Biochemist: A lone tryptophan sits among the tyrosines of this site, on a DUF427 domain-containing protein from Actinomycetes.

The target sequence is MSEGHRITVEPSSARVRVVHGELLLAESERALVLEETGCPPRYYIPAEDVRLDLLTPSDTHTVCPFKGTASYWSLPDAPDLAWAYPEPYDAVAAIKGHLCFYETDVS

The starting minibinder, our first template, is NYKNMTRAERKRALRAAFREFREVHKRVKREAKRKGWTQREFRIKATYEFSKLLKKHGLEEFFEIIFVNDNHLMFHTVDGPEELRL

The two are predicted to dock like this:
């Protein structure tokens, strides 16, 4: 019996921090943990806990057939280091208004 | 499992999987055209087939597969971003 593709999204009380060089880009205790079949766990951080004023919107867009279309943000030395799904599919609706980063420190 | 591999071993495994994926991707594209699949249906099937190749190479749970377009994939890996142009 094969399992289908599964995604779960749950609140986490862990403190997450995103630091790039000397910049604190995000810090939150309200992140969502997204777990997806075949994928590493990912922390989605509420946009209000992200220093979007330090990031540059990117022209990059990608599609996950399970989550929707992602938009990206960059730093000059870290292109497309963060992404979000502004209009996520219903199955992952909770991640709307959250950003994910490649490297997130979790404590 | 990727956690038992060095970074160099993971990179080699990924490159080997990429070589195999080119032929699988062609097969899935032909099937999608023949069967009249939507773009989303194609991408779901392609993701499933590539995930099987990644598991074969010990890279299950190492990354997410996402599409720039049907012939250009990005991978959000544990070791950073990777791309495959087909």

How do they meet?

Structural biologist: Every structure and outcome here is computed from a model of the interface, not measured. The binder's second helix lays R40, R43, I44 and T47 against the target's P65 and F66 loop. On its first strand, E64 forms a salt bridge with target R42, and F67 pairs backbones with target V63. On its second, H76 packs against that tryptophan, target W83, along with Y72 and Y102.

Biochemist: What does E64L/H76E/V78I do?

Structural biologist: The modelled interface deteriorates sharply, and no reliable pose emerges. Leucine cannot keep the salt bridge to target R42, and glutamate puts a charge where histidine lay among aromatic rings. Either could be responsible, though the extra bulk at binder 78, beside target P40, cannot be excluded.

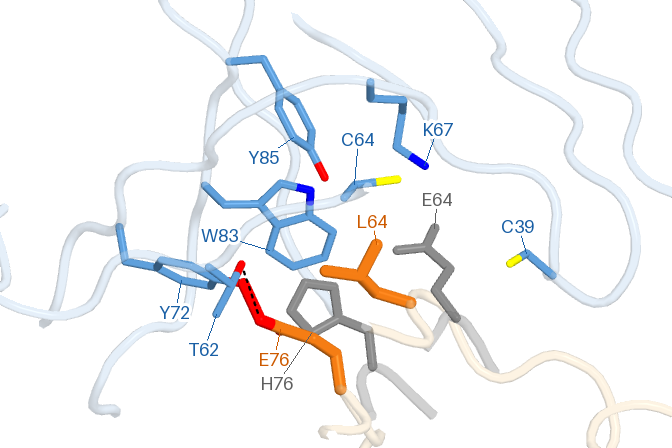
E64L and H76E near target C39, Y72 and W83, with old side chains gray, new ones orange and target residues blue. Only one of the repeated predictions is pictured each time, with dashes for its possible hydrogen bonds; the text follows the consensus of the predictions, so the two can differ.

Biochemist: And E61G/I66H/F75I?

Structural biologist: It is a far better predicted binder and becomes the template. Binder I66 lay against target T62 and C64, whereas H66 hydrogen-bonds to T62. G61 keeps the backbone bond to target G38, and position 75 has no lasting contact either way. Binder H76 also trades a backbone bond to target R42 for a hydrogen bond to Y102. A polar partner plausibly suits the threonine's hydroxyl, but no single mutation can take the credit.

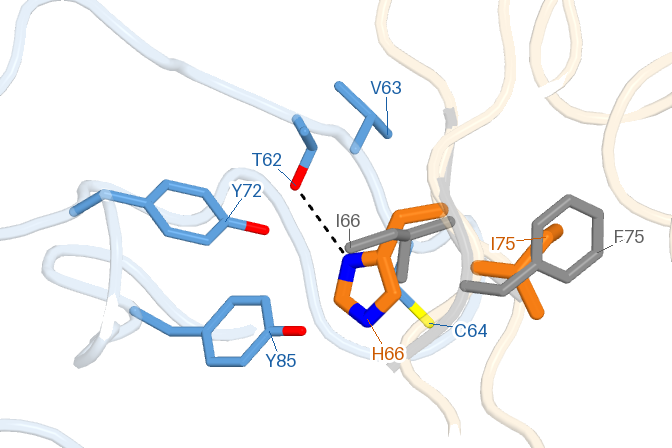
I66H and F75I, with target T62, C64 and Y85.

Biochemist: How does Y48E/F62I/F63D compare?

Structural biologist: The predicted effect is neutral, so the template stays. Binder E48 gains a hydrogen bond to target S2, and H66 one to target Y85, but the bonds to target G38 and Y102 disappear, perhaps cancelling the gains. Binder positions 62 and 63 only graze the target, before and after.

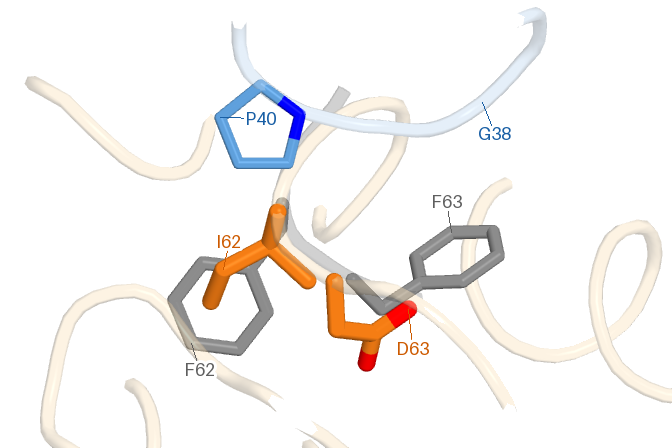
F62I and F63D beside target G38 and P40.

Biochemist: What about E60N/H76F/P81L?

Structural biologist: It underperforms badly in silico. F76 still lies against target Y72, W83 and Y102, but cannot make histidine's hydrogen bonds to the tyrosines. New backbone bonds to Y102, including one from binder L81, apparently do not compensate. Binder position 60 stays peripheral.

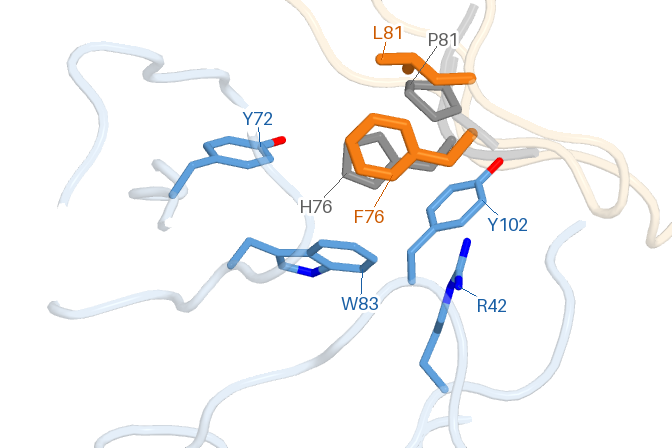
H76F and P81L with target Y72, W83 and Y102.

Biochemist: And E64W/M74L/P81W?

Structural biologist: This mutant is predicted to bind much more weakly. W64 rests against target R42 without the salt bridge, and L74 loses target Y72. W81 keeps contact with target Y102, but binder H76 lets go of it. Added bulk seems a poor substitute for polar pairing.

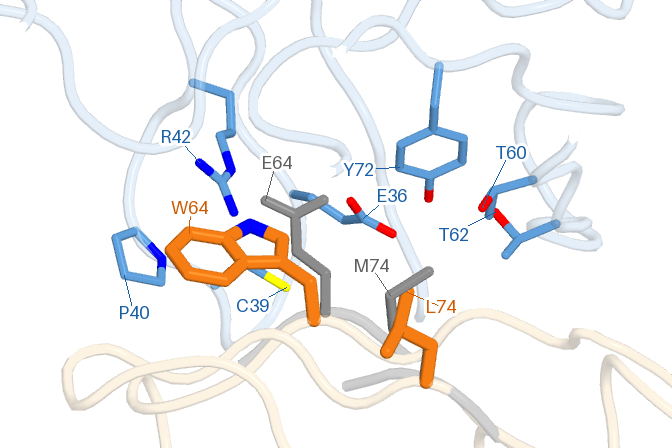
E64W and M74L with target R42, T62 and Y72.

Biochemist: What happens with Y48N/M74W/H76W?

Structural biologist: The predicted effect is strongly negative. Both tryptophans reach target D80, while N48 merely brushes the target. However, position 76 no longer hydrogen-bonds to the target's tyrosines, and binder P81 loses target Y102. The larger rings may be displacing their neighbours.

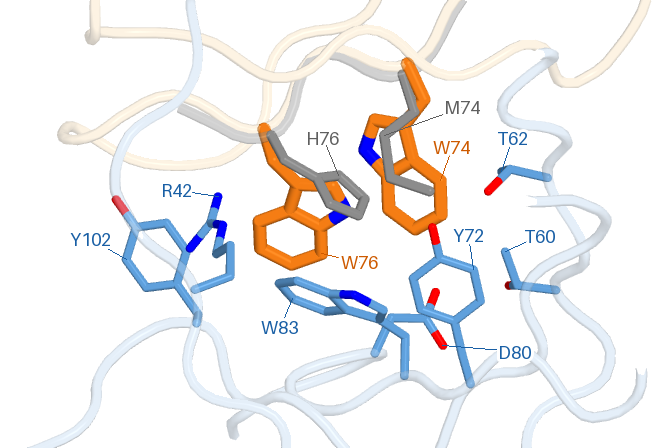
M74W and H76W among target Y72, D80, W83 and Y102.

Biochemist: And F50L alone?

Structural biologist: It outperforms the template in silico and is carried forward. Neither residue at this position in the second helix makes steady contact with the target, so contacts do not explain the gain. Leucine might suit the binder's own packing.

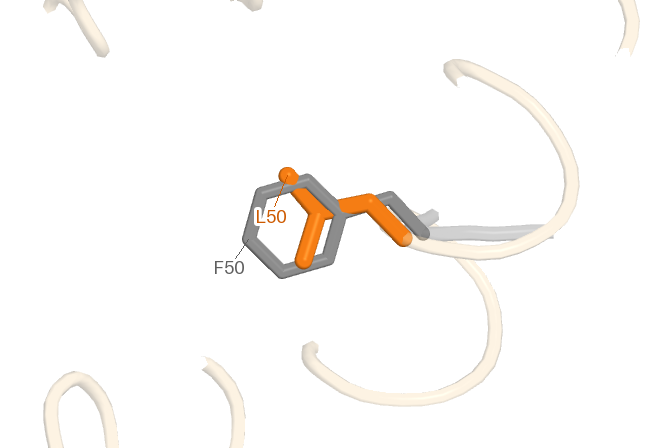
F50L, with no target residue near enough to draw.

Biochemist: What does I44K/T47I/P81I give?

Structural biologist: A far poorer predicted binder. K44 keeps target P65 and F66 but loses M1, I47 settles against that same loop, and I81 still meets target Y102. A charge on the nonpolar proline and phenylalanine may be costly, though the mutations are not separated.

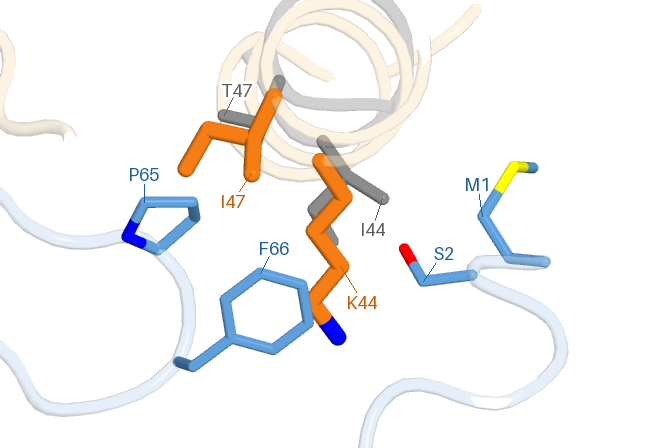
I44K and T47I with target M1, P65 and F66.

Biochemist: How about K11R?

Structural biologist: The modelled interface is essentially unchanged, and the template keeps lysine. The swap preserves the charge in the first helix, and neither residue engages the target.

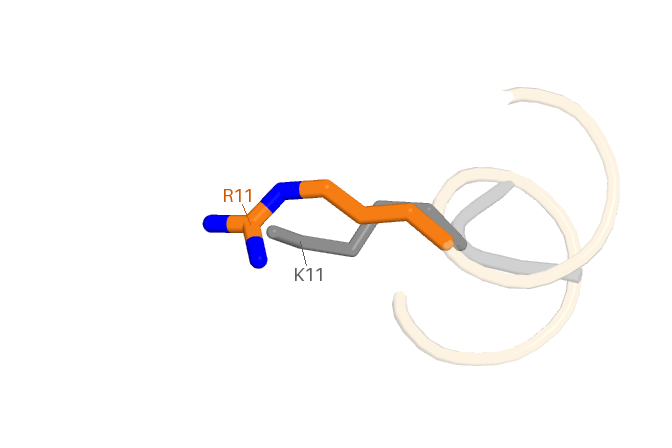
K11R, with no target residue within drawing range.

Biochemist: And H76F by itself?

Structural biologist: The modelled interface deteriorates greatly. Histidine hydrogen-bonds to target Y72 and packs against Y72, W83 and Y102; phenylalanine retains only the Y72 packing. Binder M74 and P81 lose their contacts too. This isolates position 76, and suggests that histidine's ring nitrogens help seat this whole region in a way that aromatic character alone cannot.

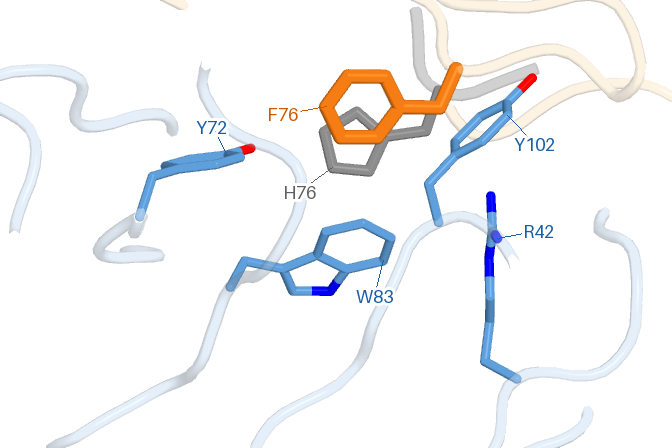
H76F with target Y72, W83 and Y102.

Biochemist: What does I65F do?

Structural biologist: It is predicted to bind far more weakly. Both side chains only skim target V63, C64 and P65, so the contacts offer no explanation. The larger ring might disturb how the binder's first strand sits in its own fold.

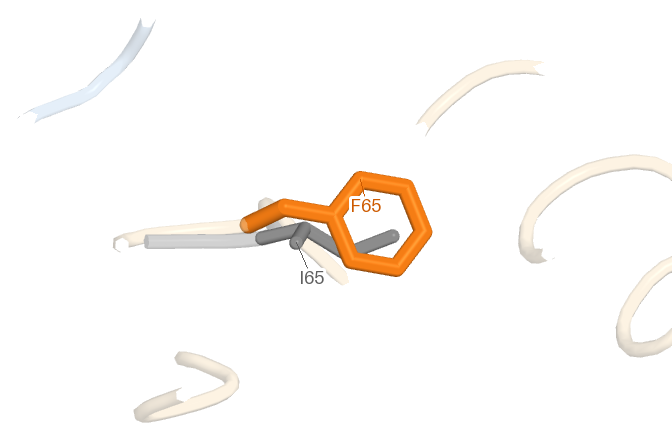
I65F, with no target residue close enough to show.

Biochemist: And R40A/G61Y/T77R?

Structural biologist: The predicted effect is heavily negative, with no trustworthy placement of the binder. Alanine cannot reproduce arginine's hydrogen bond to the target P65 backbone or its reach to Y89. The other mutations add bulk near target G38 and a positive charge near target R42, so the cause stays open.

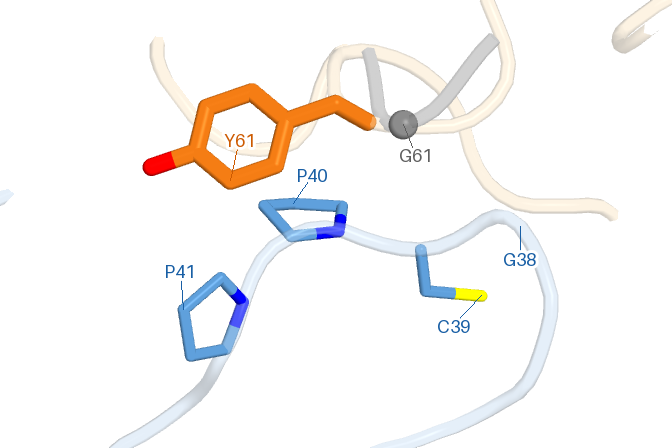
G61Y laid onto the template's pose, beside target G38, C39 and P40.

Biochemist: What about G80I?

Structural biologist: It underperforms severely in silico, again without a dependable pose. Binder G80 hardly meets target Y102, so lost contact is an unlikely cause. Glycine allows backbone angles that branched isoleucine resists, and this loop may need them.

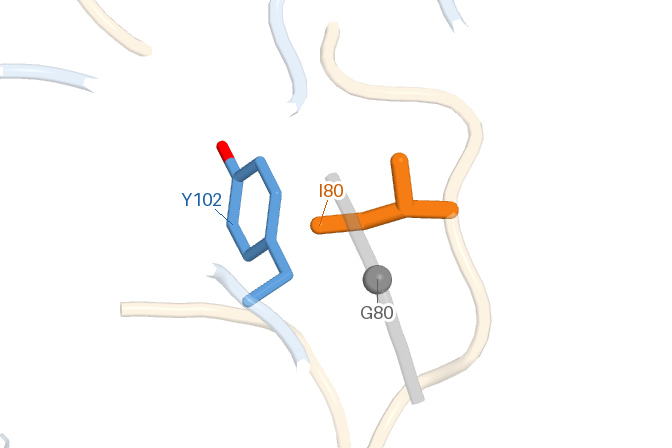
G80I beside target Y102.

Biochemist: And M74R?

Structural biologist: Predicted binding is about level, so methionine stays. Arginine gives up packing against target T62 and Y72 for a salt bridge with target D80, apparently an even trade.

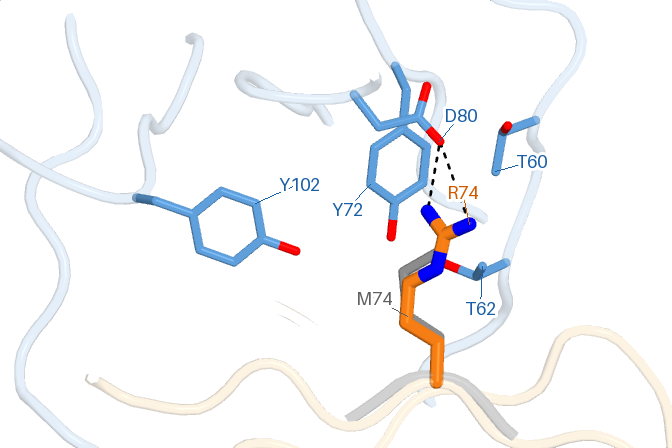
M74R with target T62, Y72 and D80.

Biochemist: How does G61L fare?

Structural biologist: It roughly ties with the template in silico and is not kept. Leucine preserves the backbone bond to target G38 and adds packing against G38 and C39. That bond needs no particular side chain, which may explain the tolerance.

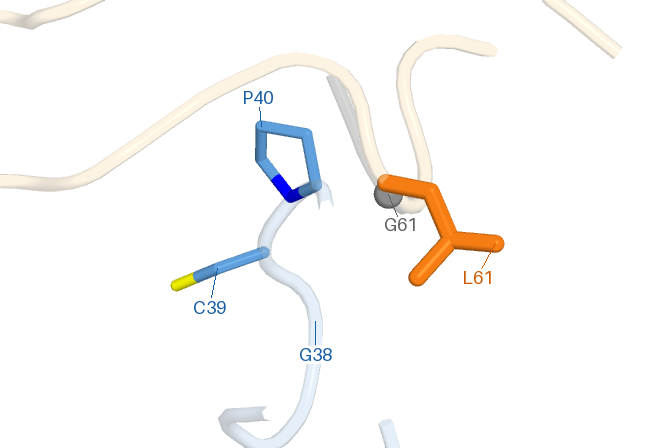
G61L beside target G38, C39 and P40.

Biochemist: And I44Y/E64W/H76M?

Structural biologist: This is a much poorer predicted binder, whose pose is uncertain. In the template, E64 bridges to target R42 and K67, H76 bonds to target Y72, and I44 lies against target M1, P65 and F66. Changing them together probably removes too much support.

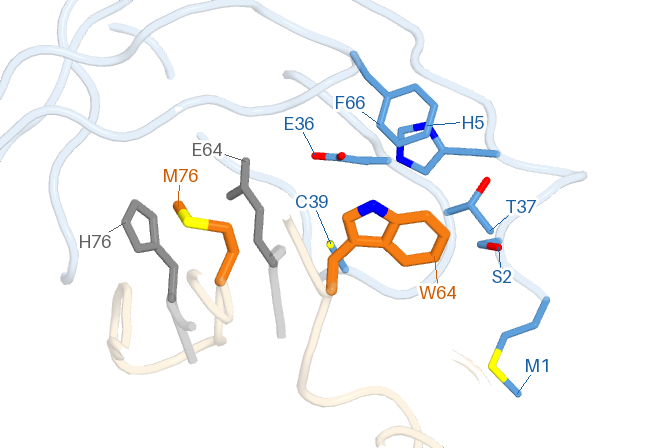
E64W and H76M, with target residues including E36, C39 and F66.

Biochemist: What comes of I44V/F63P/F67S?

Structural biologist: The modelled interface deteriorates markedly, leaving no credible pose to inspect. Serine lacks the ring that covered target P65, valine shortens a neighbouring contact, and proline could distort the binder's first strand. Any of these might contribute.

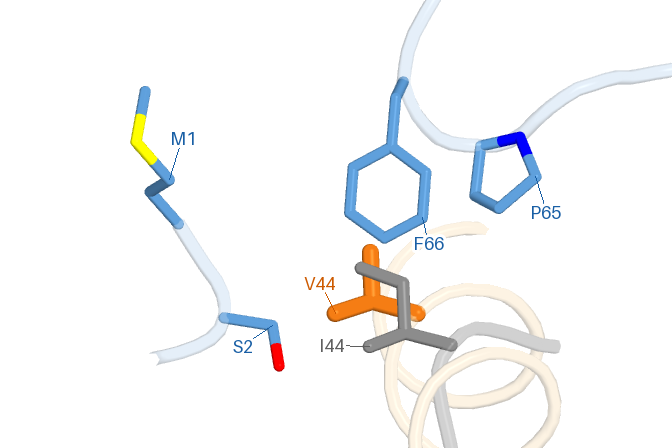
I44V with target M1, P65 and F66.

Biochemist: And R40L/I44V/V78K?

Structural biologist: The predicted effect is negative, though less severe. L40 touches target P65 but loses the hydrogen bond to its backbone and the contact with Y89. V44 no longer reaches P65, while K78 still meets target P40. A looser hold on the P65 loop is a reasonable inference.

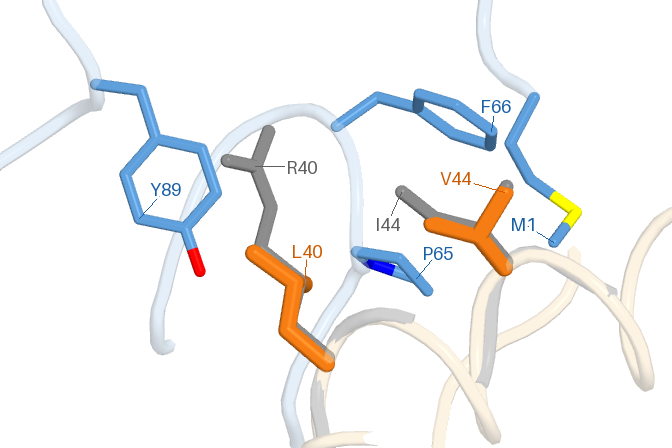
R40L and I44V with target P65, F66 and Y89.

Biochemist: What about E64Q/M74L/P81L?

Structural biologist: It is predicted to bind much more weakly. Q64 hydrogen-bonds to target E36 and R42, replacing the salt bridges to R42 and K67, while both leucines keep their predecessors' contacts. That points to the lost charge, although every mutant replacing binder P81 also fares badly, and proline's rigidity may matter.

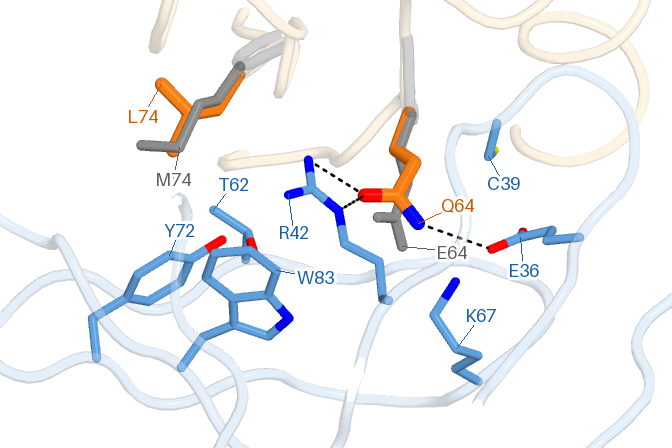
E64Q and M74L with target E36, R42, K67 and Y72.

Biochemist: Which design comes out best overall?

Structural biologist: The one carrying F50L/E61G/I66H/F75I, a far better predicted binder than the start, with a confidently modelled interface.

Its sequence is NYKNMTRAERKRALRAAFREFREVHKRVKREAKRKGWTQREFRIKATYELSKLLKKHGLEGFFEIHFVNDNHLMIHTVDGPEELRL

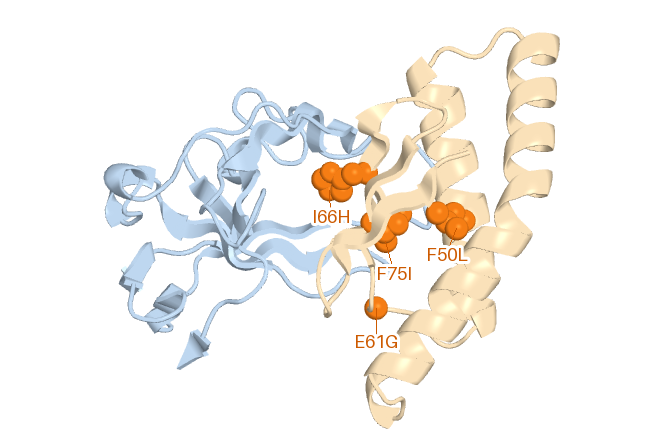
The final complex, with the target pale blue, the binder pale orange and side chains that differ from the start as orange spheres.

Biochemist: So what does this target want from a binder?

Structural biologist: The predictions most clearly favor histidine at binder 76, hydrogen-bonded to target Y72 and nestled against W83 and Y102. From combined mutations, they also favor glutamate at binder 64, facing target R42 and K67 despite nearby E36, and histidine at binder 66, bonding to target T62 and Y85. Around the target's P65 loop, they favor the binder's hydrogen-bonding R40 and nonpolar I44 and F67, with backbone pairing to target V63 and G38 preserved.

Binder 61 accepts glycine or leucine, and 74 methionine or arginine. Positions with little or no target contact matter too: the models prefer leucine at binder 50, isoleucine at 65 and glycine at 80. They argue against adding bulk at those last two, removing the charge at 64, or exchanging H76 for a ring that packs without making its hydrogen bond.